# Designing a nanobody against a DnaA N-terminal domain-containing protein

The target is a DnaA N-terminal domain-containing protein from Actinomycetota.

Target sequence: MNSEFSLETLKQSWNQVLDAVLEVDRVAWLLWFDARLVSLDGKVLEVSFADSEKFSGDHNFKSARKPEQTAKLVSAILQVTGVELEVIES

Starting nanobody, numbered sequentially rather than by an antibody scheme: EVQLVESGGGLVQPGGSLTLSCAASGFTFSDYAMAWYRQAPGKKRELVAGIDRSGRAAYMDSVKGRFTISRDNAKNSVYLQMNSLRAEDTAVYYCAARQYGLDYSKYWGQGTLVTVSS

This is the structural model for those sequences.
Amino acid sequence: MNSEFSLETLKQSWNQVLDAVLEVDRVAWLLWFDARLVSLDGKVLEVSFADSEKFSGDHNFKSARKPEQTAKLVSAILQVTGVELEVIES
Amino acid sequence: EVQLVESGGGLVQPGGSLTLSCAASGFTFSDYAMAWYRQAPGKKRELVAGIDRSGRAAYMDSVKGRFTISRDNAKNSVYLQMNSLRAEDTAVYYCAARQYGLDYSKYWGQGTLVTVSS
């Protein structure tokens, strides 16, 4: 009961977060709906798309998610949870 | 138990059209967002289009205006209408289902091949 905000509570709200993204930008929603929530360390949320990038071949080519798409996710998380997070990809 | 079965792939000329279908079973279809992915040889699998539980559609720029995703919850099916096909659309197309929320789970079909050849 100690965790007002945790990875688990964020996961419980994730449908609401993605719905908020969809209301703003359908392309952003499409880009983020594949994300798996990996960890939350302080205010840094780690997400992964490894499940969807089979046969990538280029592990150095980080995400086509542009800063503007990440900003829409961060704004949606803030809207739904009241918490401002940084999002990184593994 | 869970199955996603794609169909409708084939050989088509540039400028042509195809309709892909994906029949789902083993889960409550109306609770899932659905998407189409594609993978060309030697390339990573990429998102093409998605459709939420309420039928709102989204498209990647490479296919917007040419492809239409739709769903029929009564038939547990999702469709991809592909028009104005180009050689670069050649790929294996995969249907996917996403459960939102607490348990990340994604189901994949086995794929259906679309070849666009002049």

All structures and outcomes here are computed predictions, plausible but untested by experiment.

## 1. Lys106 to Met

What happens when Lys106, in the binder's CDR3 loop, becomes Met?

Prediction: The modelled interface improves, and Met106 is carried forward. Lysine forms a salt bridge with target Asp34 and a hydrogen bond with target Ser52; methionine instead lies against target Phe33 and Asp34. Nonpolar packing seems to be worth more here than the charge pair, perhaps because lysine is costly to strip of water.

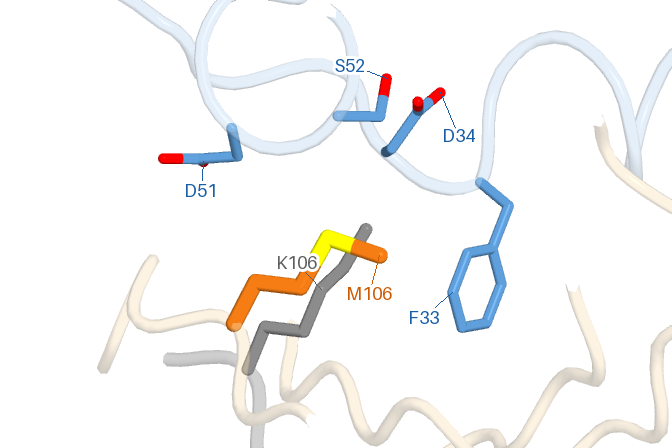
Lys106 to Met near target Phe33, Asp34, Asp51 and Ser52, with the old side chain gray, the new one orange and target residues blue. Here and below, any dashes link polar atoms that lie close in one sampled model; a bond that most other predictions lack is treated as absent in the text.

## 2. Asp31 to Ser, Tyr100 to Arg

How does the binder fare with Asp31 to Ser and Tyr100 to Arg together?

Prediction: Computed affinity decreases sharply. Binder position 31 makes no lasting contact either way. Tyr100 rests against target Trp14, Asn15 and Leu18 and hydrogen-bonds to the target's Phe33 backbone, whereas arginine only grazes Asn15. That loss is the likelier cause, though this mutant does not isolate it.

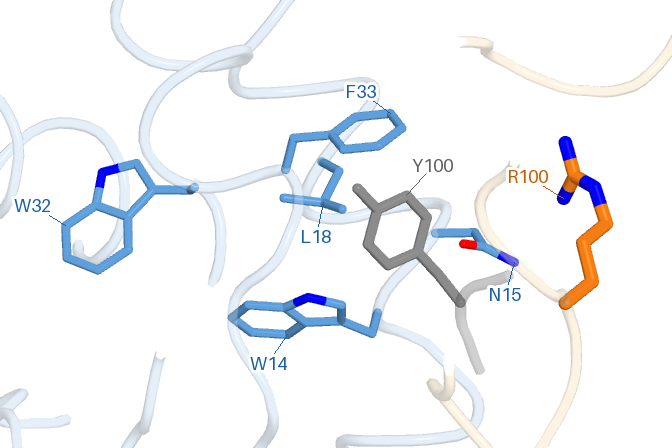
Tyr100 to Arg beside target Trp14, Asn15, Leu18 and Phe33.

## 3. Ala33 to Tyr, Arg98 to Asn, Tyr100 to Met

What follows from changing binder Ala33 to Tyr, Arg98 to Asn and Tyr100 to Met?

Prediction: The calculation strongly disfavors this mutant and cannot place it reliably on the target. The original residues all touch target Phe33, so the substitutions may disturb that region from several sides. None can be blamed individually.

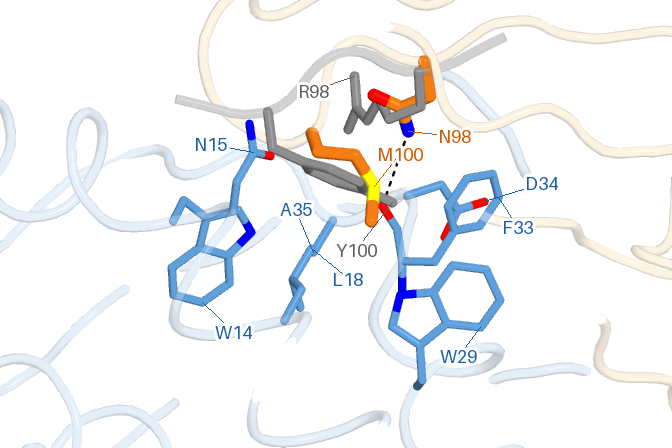
Tyr100 to Met and Arg98 to Asn, with target Trp14, Leu18, Trp29 and Phe33.

## 4. Met106 to Asn

What if binder Met106 becomes the shorter, polar Asn?

Prediction: The modelled interface deteriorates, so Met106 stays. Asparagine finds a hydrogen bond to the backbone of target Asp51 but gives up the packing against target Phe33 and Asp34. As with lysine, a polar contact appears to be a poor exchange for methionine's fit.

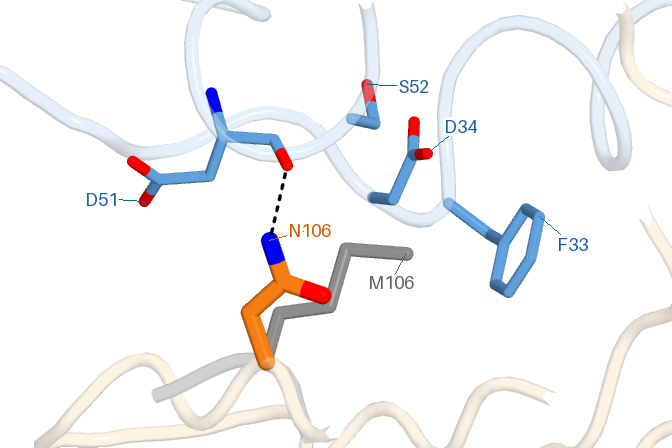
Met106 to Asn among target Phe33, Asp34, Asp51 and Ser52.

## 5. Ala57 to Tyr

How does the binder respond to Ala57 to Tyr in CDR2?

Prediction: Expected affinity is essentially unchanged, and alanine is retained. Either residue hydrogen-bonds to target Arg26 through its own backbone, which may explain why the side chain matters little. The added ring finds no steady partner.

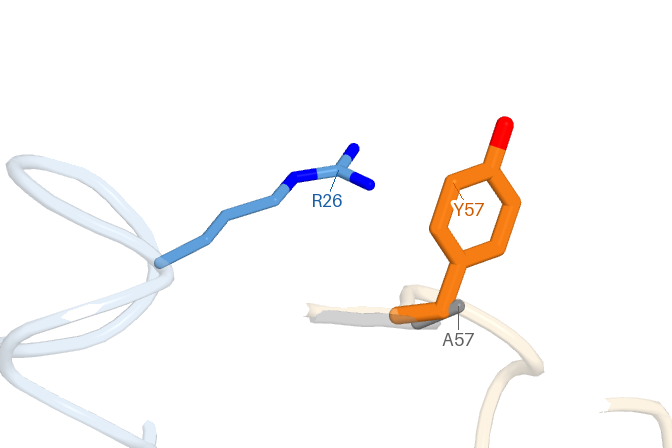
Ala57 to Tyr next to target Arg26.

## 6. Arg53 to Leu

What is the effect of binder Arg53 to Leu, also in CDR2?

Prediction: The substitution is disfavored by the calculation. Arginine lies against target Asn15, while the shorter leucine keeps no regular contact. Binder Tyr100 also loses its contact with target Trp14 and its bond to the target's Phe33 backbone, so part of the cost may be indirect.

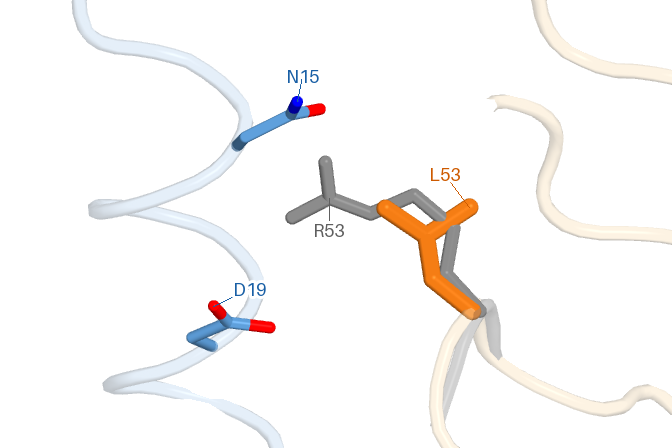
Arg53 to Leu near target Asn15 and Asp19.

## 7. Ala33 to Lys

In CDR1, what does binder Ala33 to Lys do?

Prediction: Modelled affinity decreases. Lysine touches target Trp29 and Phe33 just as alanine does, but binder Tyr37 loses its contact with Phe33. A long, charged side chain may be hard to accommodate against this aromatic patch, where a methyl group sits easily.

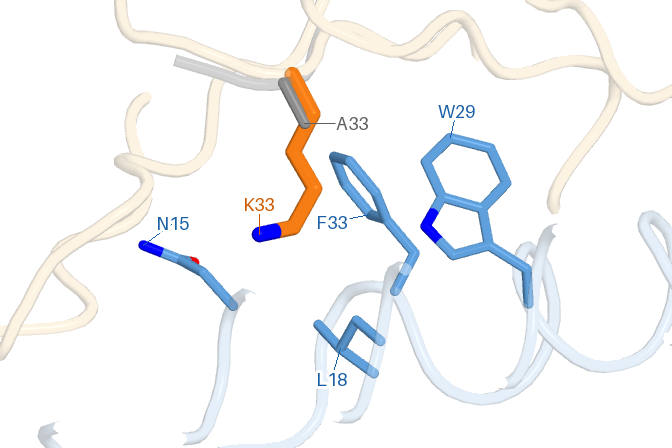
Ala33 to Lys with target Asn15, Leu18, Trp29 and Phe33.

## 8. Ile51 to Leu, Arg53 to Leu, Ala58 to Leu

Suppose the binder takes Ile51 to Leu, Arg53 to Leu and Ala58 to Leu: what then?

Prediction: The mutant is heavily disfavored, with no dependable model of the complex. Ile51 only brushes target Trp29, but Ala58 nestles among target Arg26, Trp29 and Leu30, where leucine may be too bulky. Leu53 is already unfavorable alone, so the damage may be shared.

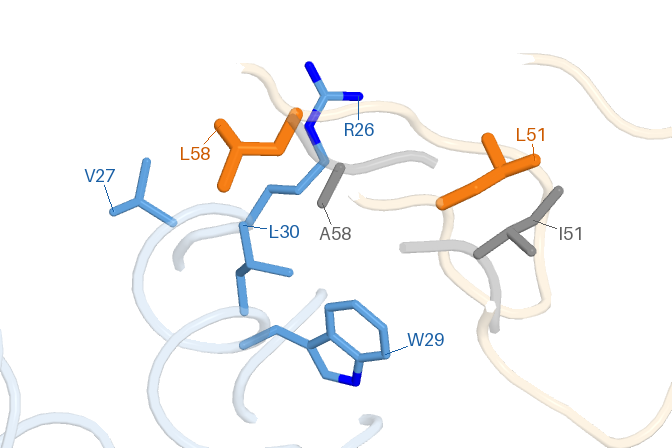
Ala58 to Leu and Ile51 to Leu beside target Arg26, Val27, Trp29 and Leu30.

## 9. Arg53 to Thr

Does binder Arg53 to Thr help or hurt?

Prediction: Computed affinity decreases, and Arg53 remains. Threonine loses the contact with target Asn15, and binder Tyr37 comes away from target Phe33. Since a polar and a nonpolar replacement both fall short, arginine's reach may be what helps in this design.

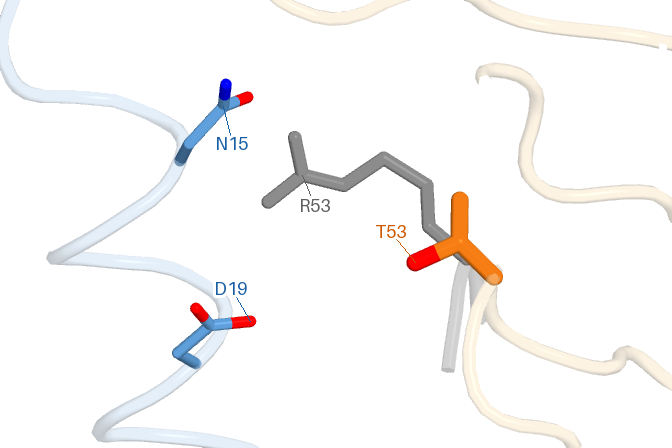
Arg53 to Thr near target Asn15 and Asp19.

## 10. Asp52 to Thr, Gln99 to Arg

What comes of pairing binder Asp52 to Thr with Gln99 to Arg?

Prediction: Modelled affinity increases, making this the best design so far. Asp52 touches target Leu22 and Trp29 but sits near the negative charge of target Asp19. Neutral threonine keeps the Trp29 contact without that repulsion. This is a plausible source of the gain, although binder position 99, which has no lasting contact before or after, could contribute indirectly.

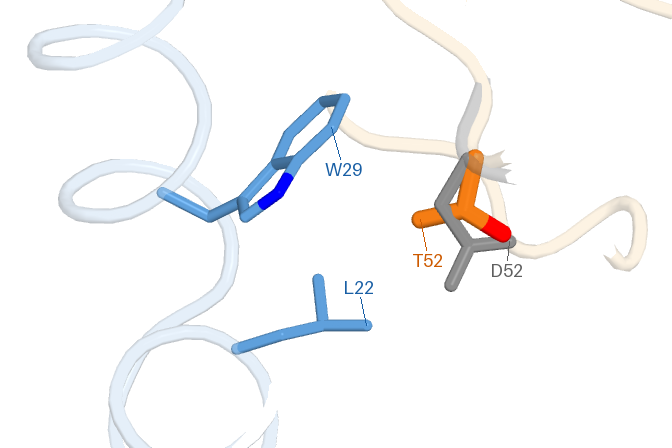
Asp52 to Thr with target Leu22 and Trp29.

## 11. Ala58 to Leu, Ala96 to Thr, Leu102 to Ile

Where do Ala58 to Leu, Ala96 to Thr and Leu102 to Ile leave the binder?

Prediction: Expected affinity decreases steeply, and no trustworthy bound arrangement emerges. Beforehand, Ala96 skims target Phe33, and Leu102 lies along target Glu8, Lys11 and Gln12. Leu58 is shared with mutant 8, again suggesting crowding near target Trp29 and Leu30, but neither mutant tests it alone.

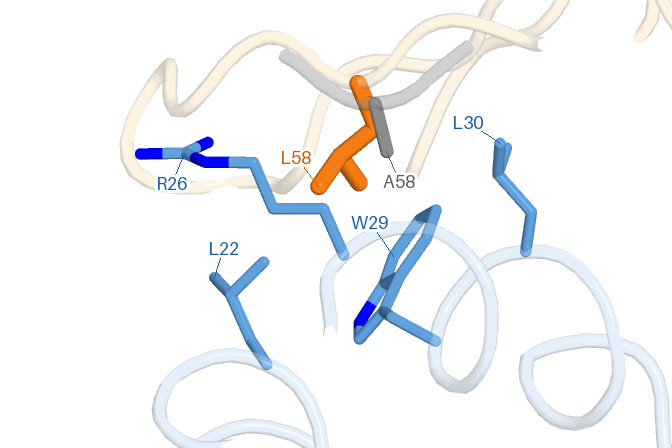
Ala58 to Leu among target Leu22, Arg26, Trp29 and Leu30.

## 12. Tyr100 to Asp, Gly101 to Pro

What about the neighboring binder substitutions Tyr100 to Asp and Gly101 to Pro?

Prediction: The modelled interface deteriorates greatly. Aspartate scarcely reaches target Asn15, losing tyrosine's contacts with target Trp14, Leu18 and Phe33. Proline makes only glancing contacts with the target helix. A short acid probably cannot cover this surface, and proline may also restrict the loop's shape.

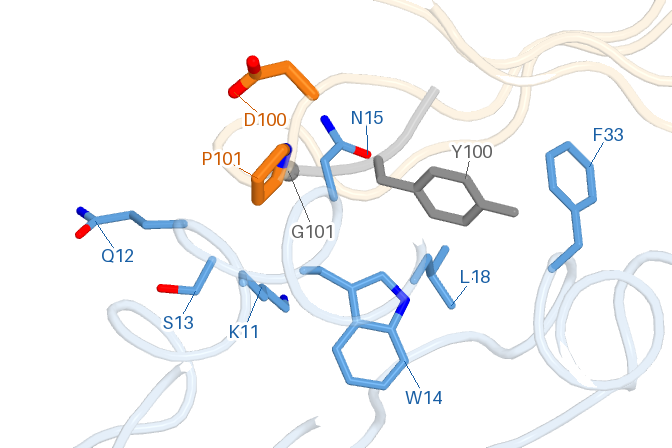
Tyr100 to Asp and Gly101 to Pro near target Lys11, Trp14, Asn15, Leu18 and Phe33.

## 13. Tyr100 to Arg

What does binder Tyr100 to Arg do on its own?

Prediction: It is strongly disfavored by the calculation. Tyrosine covers target Trp14, Asn15 and Leu18, whereas the arginine mutant has no reliable placement at all. In this background, the single substitution is enough to unsettle the modelled complex.

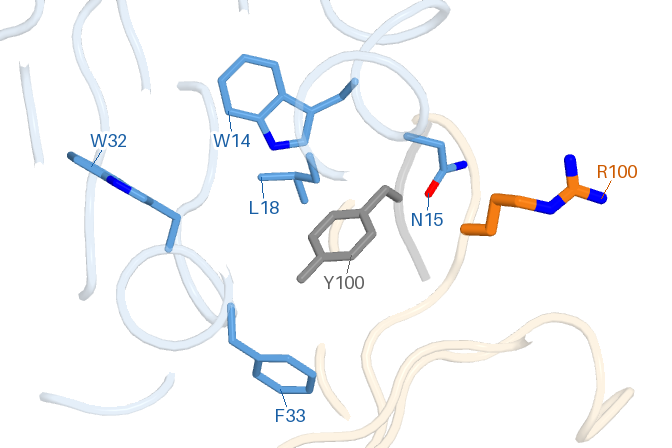
Tyr100 to Arg, overlaid on the earlier design's pose, with target Trp14, Asn15, Leu18 and Phe33.

## 14. Ala57 to Glu, Arg98 to Val, Tyr100 to Arg

How does the binder fare with Ala57 to Glu, Arg98 to Val and Tyr100 to Arg?

Prediction: The modelled interface improves, and all three substitutions are carried forward. Arg100 now lies against target Trp14 and Leu18 and hydrogen-bonds to target Asn15 and the Phe33 backbone. Val98 rests on target Phe33 and Asp34, giving up Arg98's salt bridge with target Asp51 but also its closeness to the positive target Arg36. Glu57 preserves the backbone bond to target Arg26.

Comparison with mutant 13 shows that one or both companions make Arg100 acceptable. Perhaps Val98 relieves a run of positive charges at binder positions 98, 99 and 100, though Glu57 may also contribute.

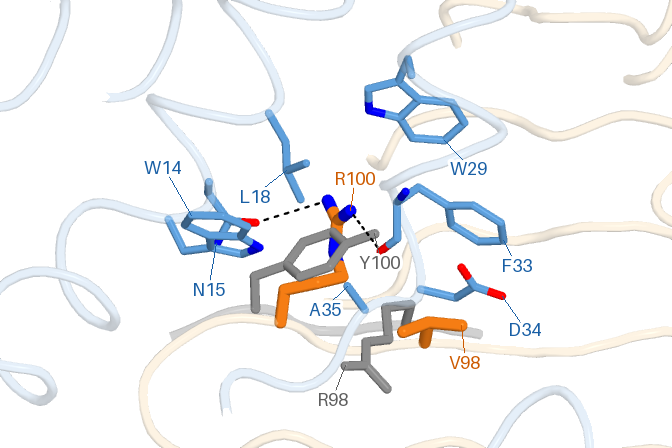
Tyr100 to Arg and Arg98 to Val with target Trp14, Asn15, Leu18, Phe33 and Asp34.

## 15. Met106 to Thr

What happens when binder Met106 becomes Thr?

Prediction: Computed affinity decreases. Methionine now spans target Asp34, Asp51 and Ser52, while threonine reaches only Asp51. Binder Arg100 also loses its hold on target Trp14, Asn15 and Leu18, suggesting that methionine helps seat the rest of CDR3.

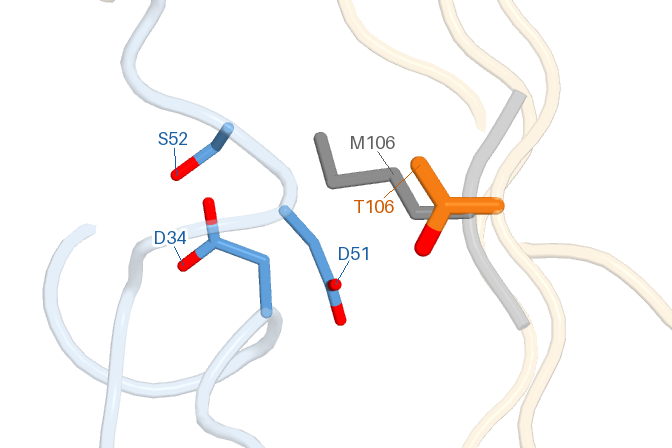
Met106 to Thr beside target Asp34, Asp51 and Ser52.

## 16. Ala58 to Pro

Is binder Ala58 to Pro a gain, a loss or neither?

Prediction: The calculation disfavors it. Proline keeps alanine's contacts with target Arg26, Trp29 and Leu30 and adds target Leu22, but neighboring binder Glu57 loses its backbone bond to Arg26. The ring may distort the backbone enough to outweigh the extra packing.

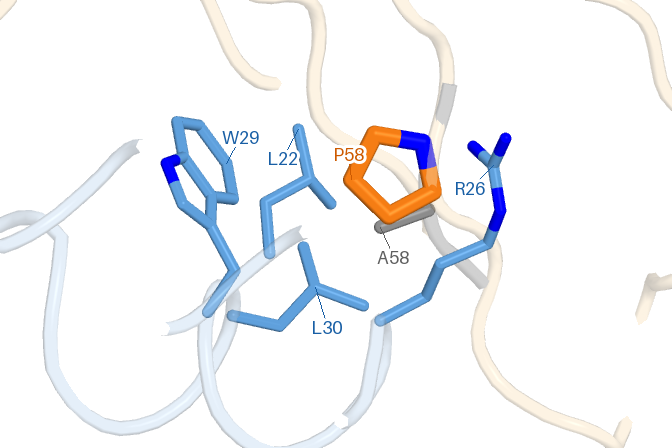
Ala58 to Pro among target Leu22, Arg26, Trp29 and Leu30.

## 17. Gly50 to Met, Arg53 to His, Leu102 to Pro

What results from binder Gly50 to Met, Arg53 to His and Leu102 to Pro?

Prediction: Expected affinity decreases greatly, and the model settles on no convincing complex. Gly50 lightly touches target Trp29 and Leu30, where methionine may lack room. The other substitutions put contacts with target Asn15 and Gln12 at risk, so the cause remains open.

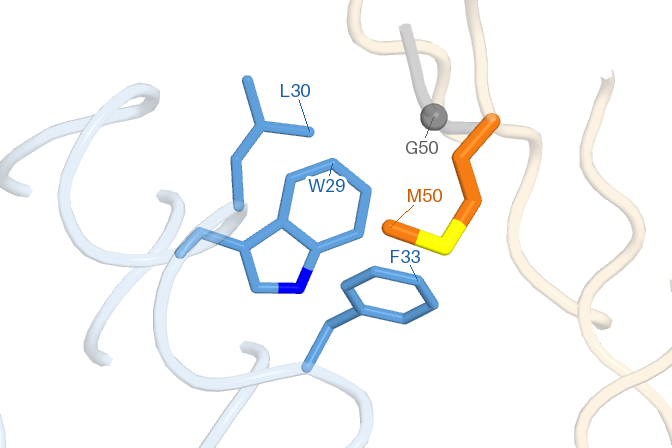
Gly50 to Met with target Trp29, Leu30 and Phe33.

## 18. Glu57 to Thr, Tyr59 to Phe, Gly101 to Glu

How do Glu57 to Thr, Tyr59 to Phe and Gly101 to Glu affect the binder?

Prediction: The mutant is strongly disfavored. Thr57 keeps the backbone bond to target Arg26, and Phe59 grazes target Val27 and Leu30 as tyrosine does. Glu101 even adds a hydrogen bond to target Asn15, where glycine only skims target Lys11. The contacts do not explain the result; CDR3 may need glycine's flexibility.

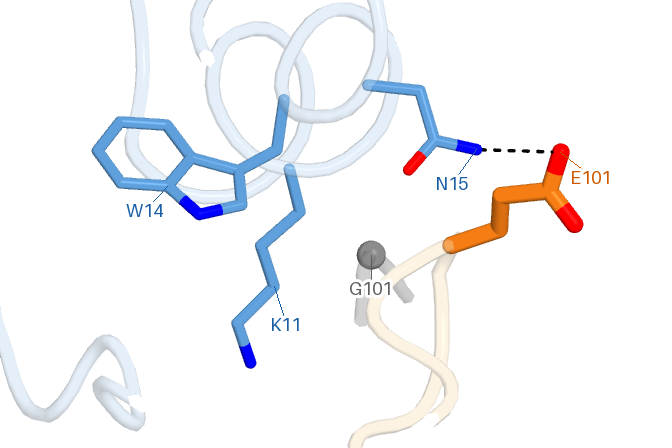
Gly101 to Glu near target Lys11, Trp14 and Asn15.

## 19. Arg53 to Pro, Arg100 to Tyr, Tyr104 to Phe

What if the binder combines Arg53 to Pro, Arg100 to Tyr and Tyr104 to Phe?

Prediction: Modelled affinity holds about level, so the best design so far stands. Pro53 loses the contact with target Asn15, while Tyr100 covers target Trp14, Asn15, Leu18 and Phe33. Phe104 retains tyrosine's packing without its hydrogen bond to the backbone of target Asp34. Each substitution may be neutral, or gains and losses may cancel.

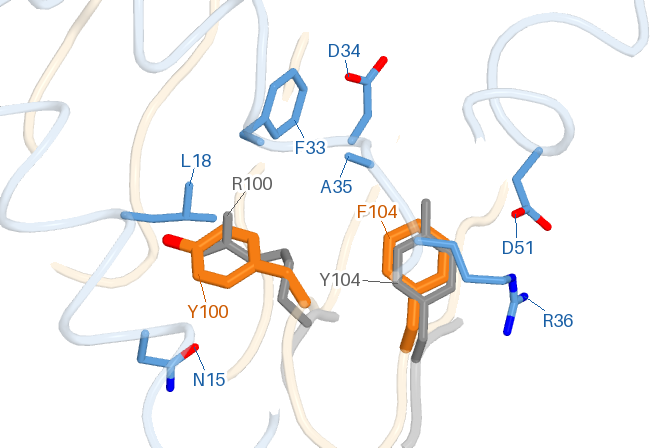
Arg100 to Tyr and Tyr104 to Phe with target Asn15, Leu18, Phe33, Asp34, Arg36 and Asp51.

## What does this target want from a binder?

The best design overall is mutant 14, which the calculation favors far above the start. It carries Asp52 to Thr, Ala57 to Glu, Arg98 to Val, Gln99 to Arg, Tyr100 to Arg and Lys106 to Met.

Final sequence: EVQLVESGGGLVQPGGSLTLSCAASGFTFSDYAMAWYRQAPGKKRELVAGITRSGREAYMDSVKGRFTISRDNAKNSVYLQMNSLRAEDTAVYYCAAVRRGLDYSMYWGQGTLVTVSS

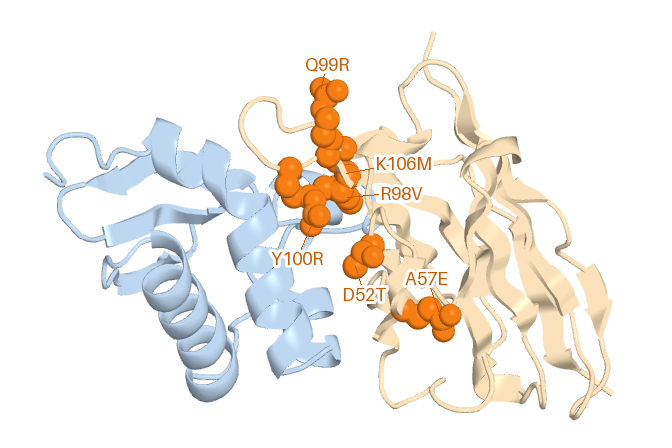
The final complex, with the target pale blue, the binder pale orange and side chains that differ from the start as orange spheres.

The predictions favor a close fit over the hydrophobic patch of target Trp29, Leu30 and Phe33. The binder covers it with small residues, Ala33, Ala35 and Ala58, supported by framework Tyr37, Leu47 and Met60. Neutral Thr52 appears preferable to an acid near target Asp19, although it is tested only alongside Arg99. Binder position 57 holds target Arg26 through its backbone and seems tolerant of different side chains, while binder Arg56 pairs with target Glu23.

In CDR3, the calculation favors methionine at 106 over lysine, asparagine or threonine. Position 100 appears to need a side chain large enough to cover target Trp14, Asn15 and Leu18: tyrosine serves, and arginine does so here only in company with Val98 and Glu57. An aromatic ring at binder position 104 covers target Asp34 through Arg36, and its hydroxyl may be dispensable.

The predictions argue against lysine at binder position 33, proline at 58, and leucine or threonine at 53. Less certainly, because the evidence comes from combined substitutions, they discourage bulk at 50 or 58, a short acid at 100 and replacing Gly101.